Biochemist: The target is a bacterial DUF4926 domain-containing protein.

Target sequence: MFALHQTVALTQDISEAGLQSGDLGAVVAIHDPETYEVEFVAASGRMQSLLTLSSASLRAIGDQDLIAVRSLAAYVESPPRG

Starting minibinder: SEAAFEEYKREMLEIKDEGLELYREYGGEAVMVEFVKKLAKRRNEFKAATGDEDLKRRAQDFALEVFEAYREAEQ

Structure prediction before any mutation:
């Protein structure tokens, strides 16, 4: 079970939200013991996403973890839409 | 539909306004948590009810905007 304000990491990708496994978020609400509302914020402080997630998609961050940085922008050759 | 989306937006703003009113009366984290739960449930209900991917994305974006507005006002 996770607590309010706890830092958690994704255990899987959420491509609709532009998020990947390992991305960090903070618990902002507990819907039930297996379901949480999690806020994801960029290093700039910009709010990136707010999602309802299953505990199966999350894991706690411990003192044994190293934090890595992931950039949102990837220089891929996909055509722009827009 | 766009009409359903306009109603969704009105409902989300009502949830925010009610949450802020309760926060001013009672304060505390519990009021914020209840606000977030109501906001999330309404957002998820709307997203599940539409097959329009553009509306789903816009609903998600609006919910994030409402959440941020609540947090700004709560301070």
């Amino acid at each position: 079970m996770f607590a309010l304000h706890q830092t958690v990491a994704l255990t899987q990708d959420i491509s609709e939200a532009g998020l990947q496994s390992g991305d960090l978020g903070a618990v902002v609400a507990i819907h039930d013991p297996e379901t949480y509302e999690v806020e994801f914020v960029a290093a700039s402080g910009r709010m990136q996403s707010l999602l309802t997630l299953s505990s199966a998609s999350l894991r706690a961050i411990g003192d044994q973890d190293l934090i890595a940085v992931r950039s949102l922008a990837a220089y891929v050759e996909s055509p722009p839409r827009g | 539909s766009e009409a359903a989306f306009e109603e969704y937006k009105r409902e989300m703003l009502e949830i925010k306004d009610e949450g802020l009113e309760l926060y001013r009366e009672y304060g505390g984290e519990a009021v914020m948590v209840e606000f977030v739960k109501k906001l999330a449930k309404r957002r998820n209900e709307f997203k599940a009810a539409t097959g329009d991917e553009d509306l789903k994305r816009r609903a998600q974006d609006f919910a994030l905007e409402v959440f941020e507005a609540y947090r700004e006002a709560e301070q």

All structures and binding effects here come from computational prediction rather than experiment. What is the binding consequence of R43F?

Structural biologist: Reduced binding is predicted, compared with the starting design, our reference. On the binder's helix 2, Arg43 forms a salt bridge with target Glu37 and hydrogen bonds to target Thr52 and the Leu50 backbone. Phenylalanine's ring can supply none of these. The binder adopts a different pose, with Phe43 against target Leu24.

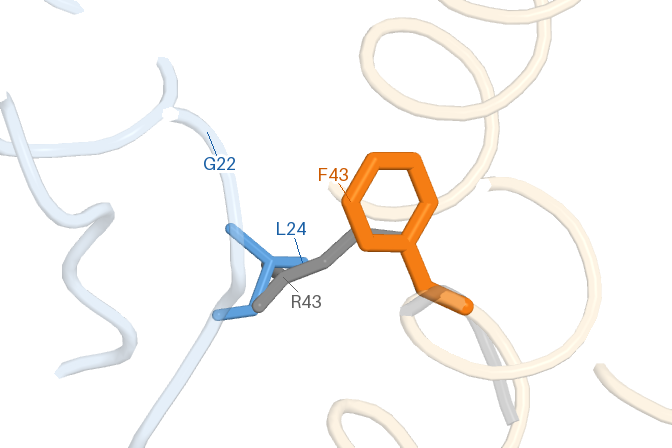
R43F near target Gly22 and Leu24, with the old binder laid onto the new pose, the old side chain gray, the new one orange and target residues blue. Here and below, any dashes link polar atoms that lie close in one sampled model; a bond that most other predictions lack is treated as absent in the text.

Biochemist: Does L39Y hurt or help binding?

Structural biologist: It hurts predicted binding severely. Binder Leu39, on helix 2, only grazes target Leu50, yet with tyrosine the binder cannot be placed reliably. The larger ring or its hydroxyl may be hard to accommodate.

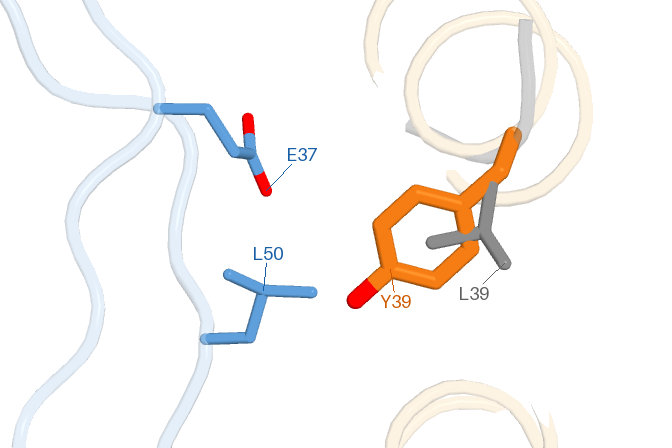
L39Y laid onto the earlier design's pose, beside target Glu37 and Leu50.

Biochemist: Does R43E raise binding?

Structural biologist: It doesn't; it lowers predicted binding sharply, leaving no convincing arrangement of the complex. The mutation reverses the charge that pairs with target Glu37, so repulsion probably replaces attraction. Glutamate also cannot donate arginine's hydrogen bonds.

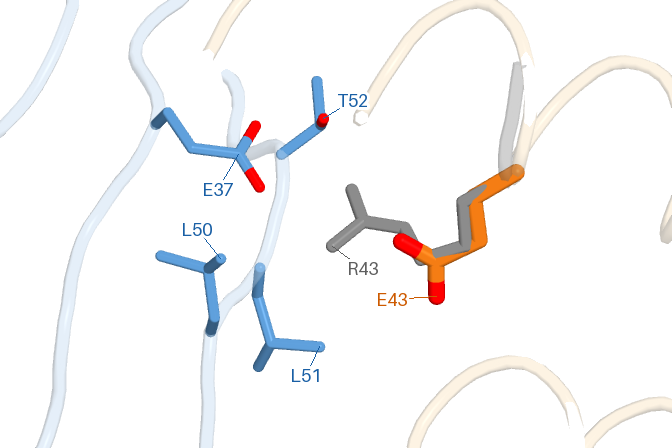
R43E laid onto the earlier design's pose, with target Glu37, Leu50 and Thr52.

Biochemist: True or false: compared with the reference, K37H changes binding very little.

Structural biologist: False; modelled binding deteriorates greatly. Binder Lys37, on helix 2, rests against target His31, whereas the variant has no dependable pose. Histidine may lack the reach, flexibility or steady positive charge that suits this spot.

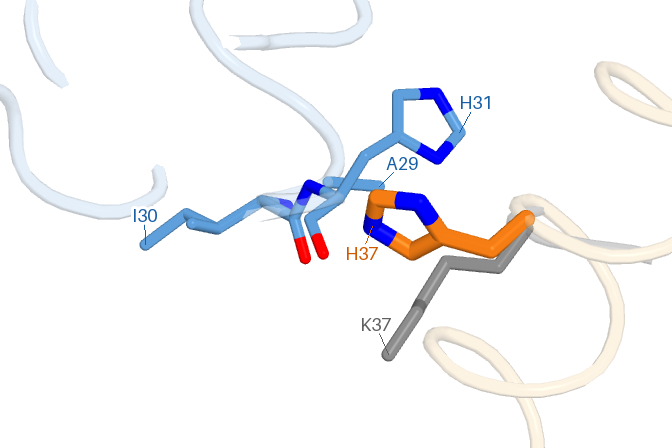
K37H laid onto the earlier design's pose, near target Ala29, Ile30 and His31.

Biochemist: Does the F67Y variant enhance binding?

Structural biologist: Yes, it enhances predicted binding and becomes the reference. On helix 3, tyrosine keeps phenylalanine's packing against target Glu39, Met47 and Leu50, and adds a hydrogen bond to that glutamate. A hydroxyl suits a ring already lying beside a carboxylate, which likely explains the gain. Binder Ala40 also comes into contact with target Glu37.

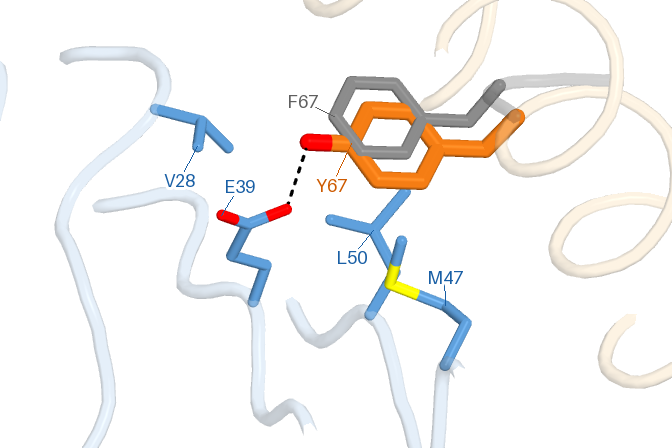
F67Y with target Val28, Glu39, Met47 and Leu50.

Biochemist: Summarise what Q60L does to binding.

Structural biologist: Greatly reduced binding is expected. Binder Gln60, on helix 3, hydrogen bonds to the backbone of target Leu50. Leucine cannot, and only brushes target Ser49 and Leu50. Binder Val36 and Ala40 also lose contact with target Glu37, suggesting that a branched, nonpolar group here disturbs the wider fit.

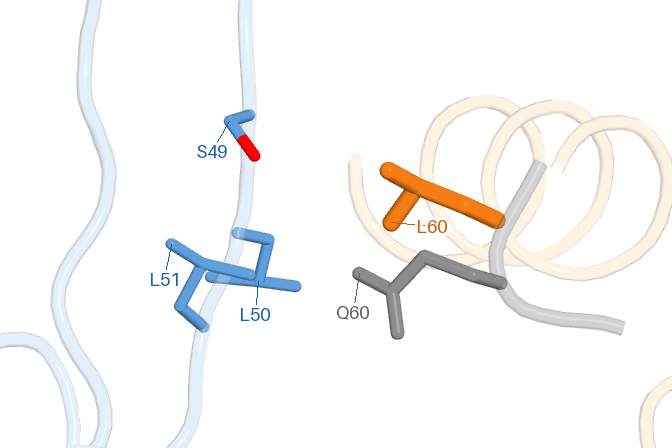
Q60L beside target Ser49, Leu50 and Leu51.

Biochemist: Does V36Y help or hurt?

Structural biologist: It hurts badly in the prediction. Binder Val36, on helix 2, nestles against target Ala29 and Glu37, while tyrosine meets target Val28 instead. Binder Glu29, Tyr67 and Glu68 lose their packing with target His5, Glu39 and Met47, respectively. The ring seems too bulky to let both helices sit closely.

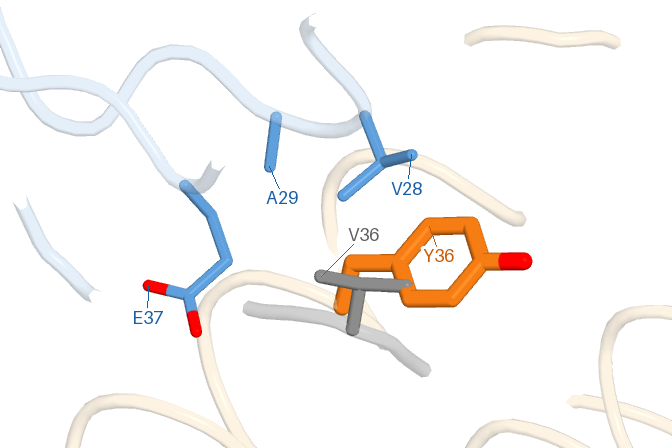
V36Y with target Val28, Ala29 and Glu37.

Biochemist: Say whether V33E raises binding.

Structural biologist: It does, by prediction, and joins F67Y in the reference. Glutamate preserves this helix 2 position's contacts with target Leu4 and Ala29 and adds a hydrogen bond to the backbone of target Ile30. Its methylenes apparently stand in for valine while its carboxylate reaches the strand. Binder Lys37 now bonds to the Ile30 backbone too, and binder Val36 gains contact with target Val28.

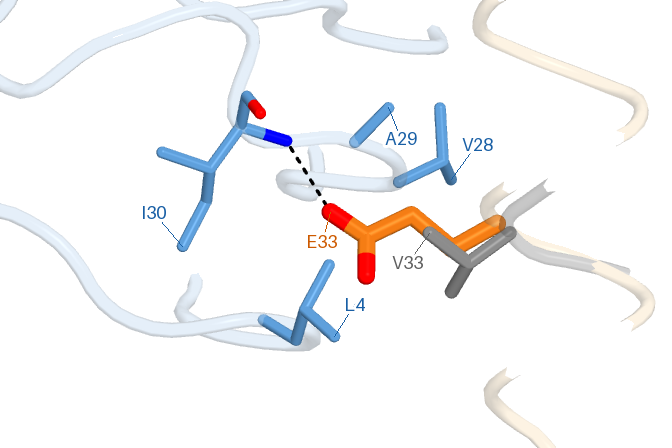
V33E among target Leu4, Val28, Ala29 and Ile30.

Biochemist: True or false: E33F makes little difference to binding.

Structural biologist: False; computed binding deteriorates steeply. Phenylalanine lies against target Leu4, His5 and Val28, giving up the Ala29 contact and the Ile30 hydrogen bond. Binder Glu29 and Lys37 also lose their packing with target Leu4 and His31, respectively. Since valine manages without that bond, the ring's bulk probably adds to the damage.

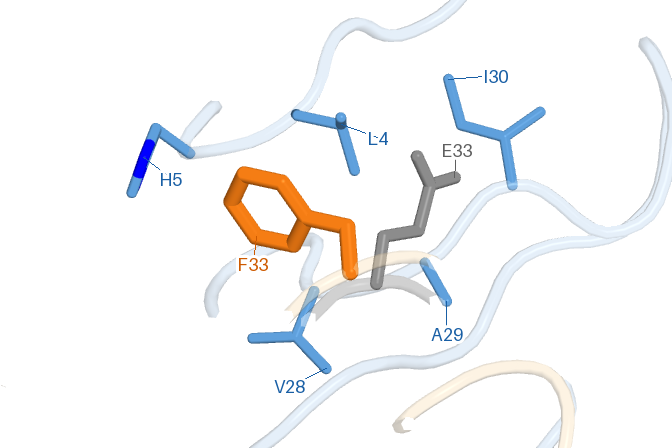
E33F with target Leu4, His5, Val28, Ala29 and Ile30.

Biochemist: Does E74I enhance binding?

Structural biologist: Yes, predicted binding improves, and the reference now carries V33E/F67Y/E74I. Neither glutamate nor isoleucine at this end of helix 3 touches the target consistently, so the contacts do not explain the gain.

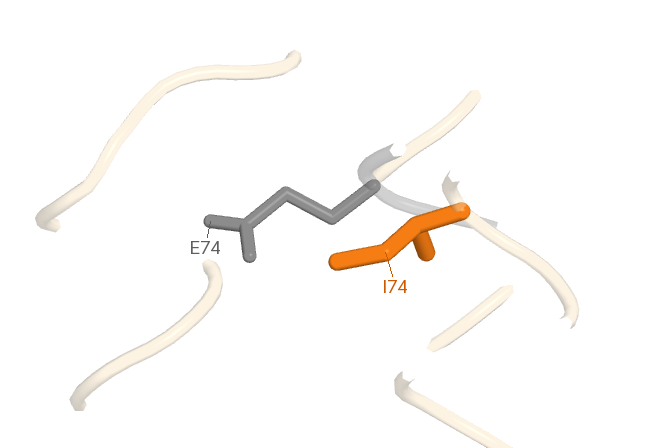
E74I, with no target residue close enough to draw.

Biochemist: What is the binding consequence of Q60N?

Structural biologist: Essentially unaltered binding is predicted, so the reference keeps Gln60. The shorter asparagine loses the hydrogen bond to the target's Leu50 backbone and finds no lasting partner. That bond therefore looks dispensable here, and leucine's penalty more likely reflects its shape or nonpolar character.

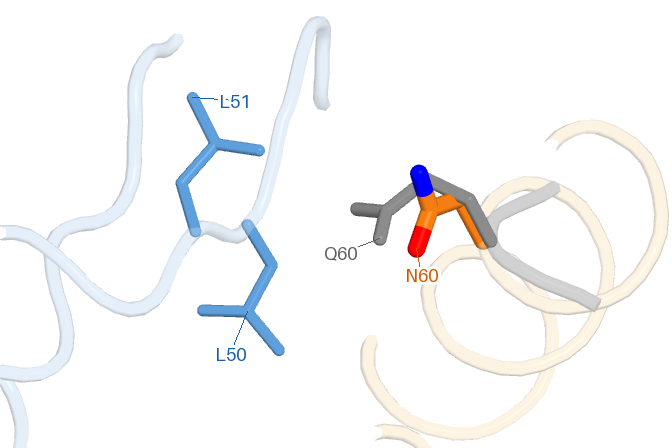
Q60N near target Leu50 and Leu51.

Biochemist: Does A40S hurt or help?

Structural biologist: Neither, as modelled. On helix 2, serine retains alanine's contact with target Glu37 and adds a hydrogen bond to target His31. The bond may only repay the cost of taking water away from the hydroxyl. The reference keeps Ala40.

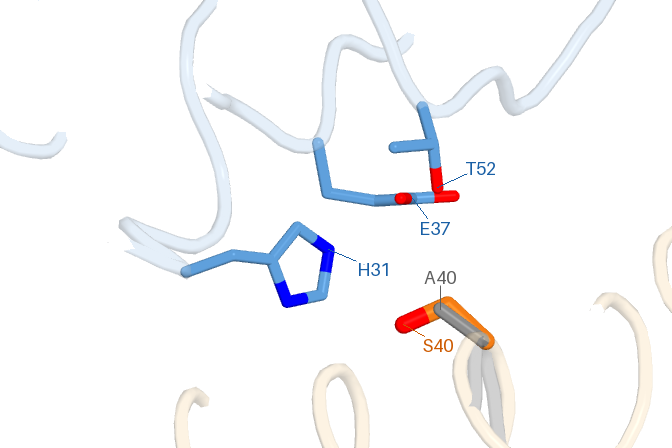
A40S with target His31, Glu37 and Thr52.

Biochemist: Does E68D raise binding?

Structural biologist: It doesn't; predicted binding is flat, and binder Glu68 stays. Both acids lean against target Met47 from helix 3, so this contact appears to tolerate a shorter side chain.

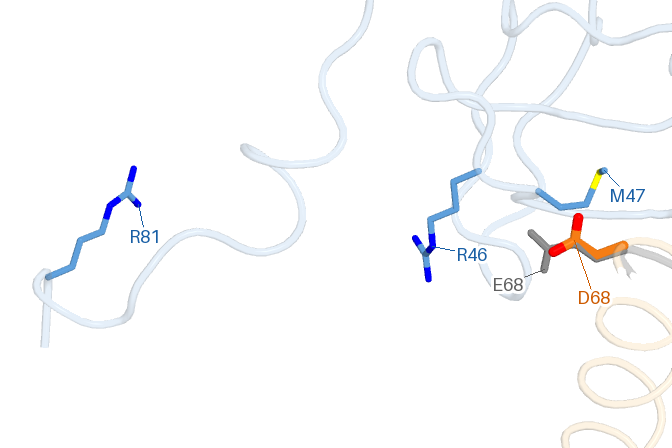
E68D near target Arg46, Met47 and Arg81.

Biochemist: True or false: against the reference, R43I changes binding very little.

Structural biologist: False; expected binding falls a long way. Isoleucine makes no persistent contact, forfeiting arginine's links to target Glu37, Leu50 and Thr52. With aromatic, acidic and aliphatic replacements all faring worse, the site seems to need a long, positively charged hydrogen bond donor.

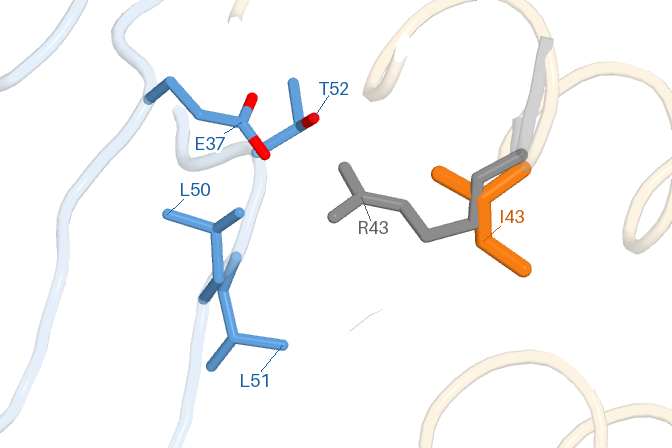
R43I with target Glu37, Leu50, Leu51 and Thr52.

Biochemist: Does the K37W variant enhance binding?

Structural biologist: No, it reduces predicted binding. Tryptophan still lies against target His31 but lacks lysine's hydrogen bond to the target's Ile30 backbone. Histidine fares poorly even against a reference without that bond, so lysine's flexibility or charge probably matters as well.

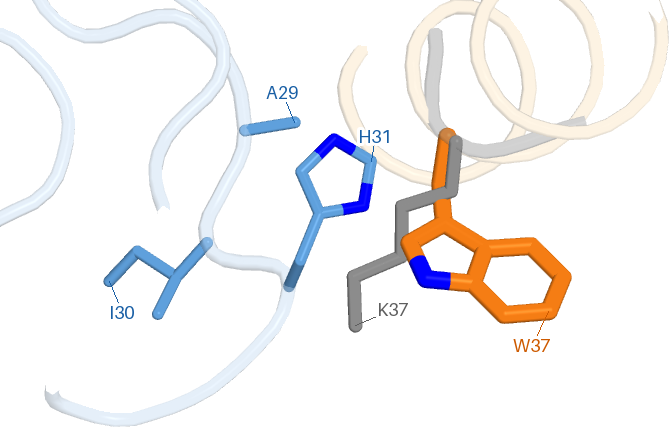
K37W beside target Ala29, Ile30 and His31.

Biochemist: Summarise the effect of T50S.

Structural biologist: Computed binding is about the same, and the mutation is not kept. Binder Thr50 sits in a loop, where neither it nor serine engages the target steadily. Removing a methyl group there plausibly leaves the interface undisturbed.

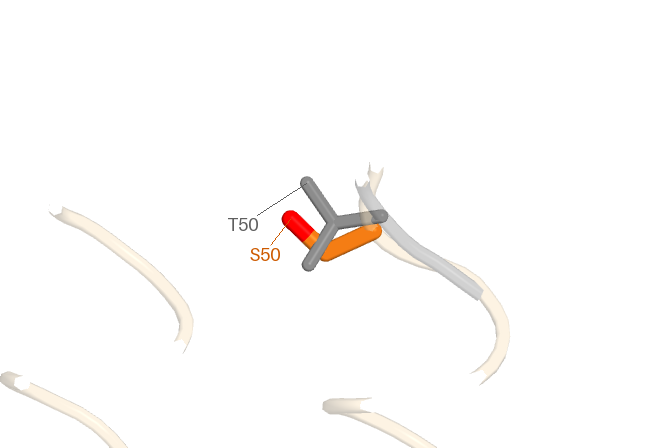
T50S, with no target residue near enough to show.

Biochemist: Does L39F hurt or help?

Structural biologist: Neither, according to the prediction, so binder Leu39 remains. Phenylalanine turns a glancing touch on target Leu50 into fuller packing without evident benefit. Its tolerance points to the hydroxyl as tyrosine's problem, although the two mutations are made in different references.

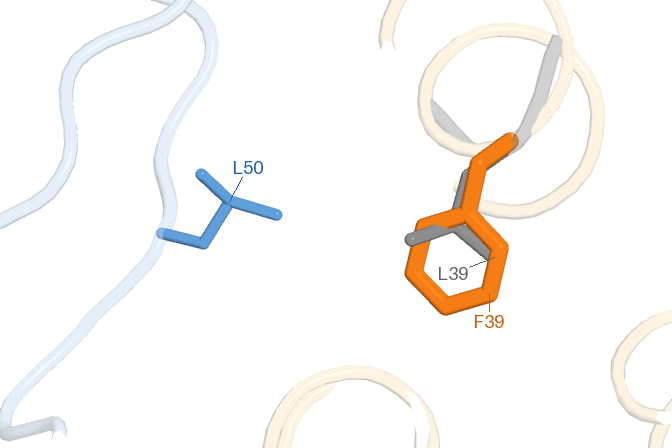
L39F beside target Leu50.

Biochemist: Which design ranks best overall?

Structural biologist: V33E/F67Y/E74I, which has a confidently modelled interface and is predicted to bind far better than the start.

Its sequence is: SEAAFEEYKREMLEIKDEGLELYREYGGEAVMEEFVKKLAKRRNEFKAATGDEDLKRRAQDFALEVYEAYREAIQ

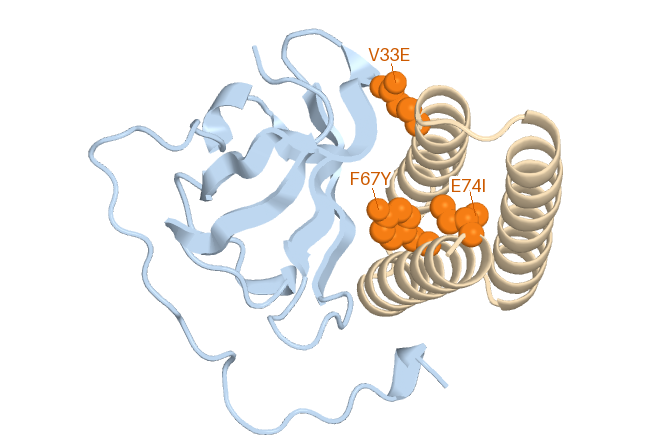
The whole final complex, with the target pale blue, the binder pale orange and the V33E/F67Y/E74I side chains as orange spheres.

Biochemist: What does this target want from a binder?

Structural biologist: The predictions favor two helices lying closely against the target's strands, combining packing with well-placed polar groups. On helix 2, they favor Arg43 for target Glu37, Leu50 and Thr52, and the flexible Glu33 and Lys37 for the target's Ile30 backbone. A compact Val36 suits the surface around target Ala29. Binder Glu29 and Asn44 hydrogen bond to target His5 and Thr52, respectively, though no variant tests them.

On helix 3, they favor Tyr67, whose ring covers target Met47 and Leu50 while its hydroxyl reaches target Glu39. Binder Leu64, Glu68 and Arg71 also gather around that methionine. Either amide serves at binder position 60 and either acid at 68, while Ile74 is preferred for reasons the contacts leave open.

In the binder, the predictions argue against replacing Arg43, putting rings at 33, 36 or 37, and using tyrosine at 39 or leucine at 60. An extra contact does not guarantee a gain, but both favored mutations at the interface keep the existing packing while adding a hydrogen bond.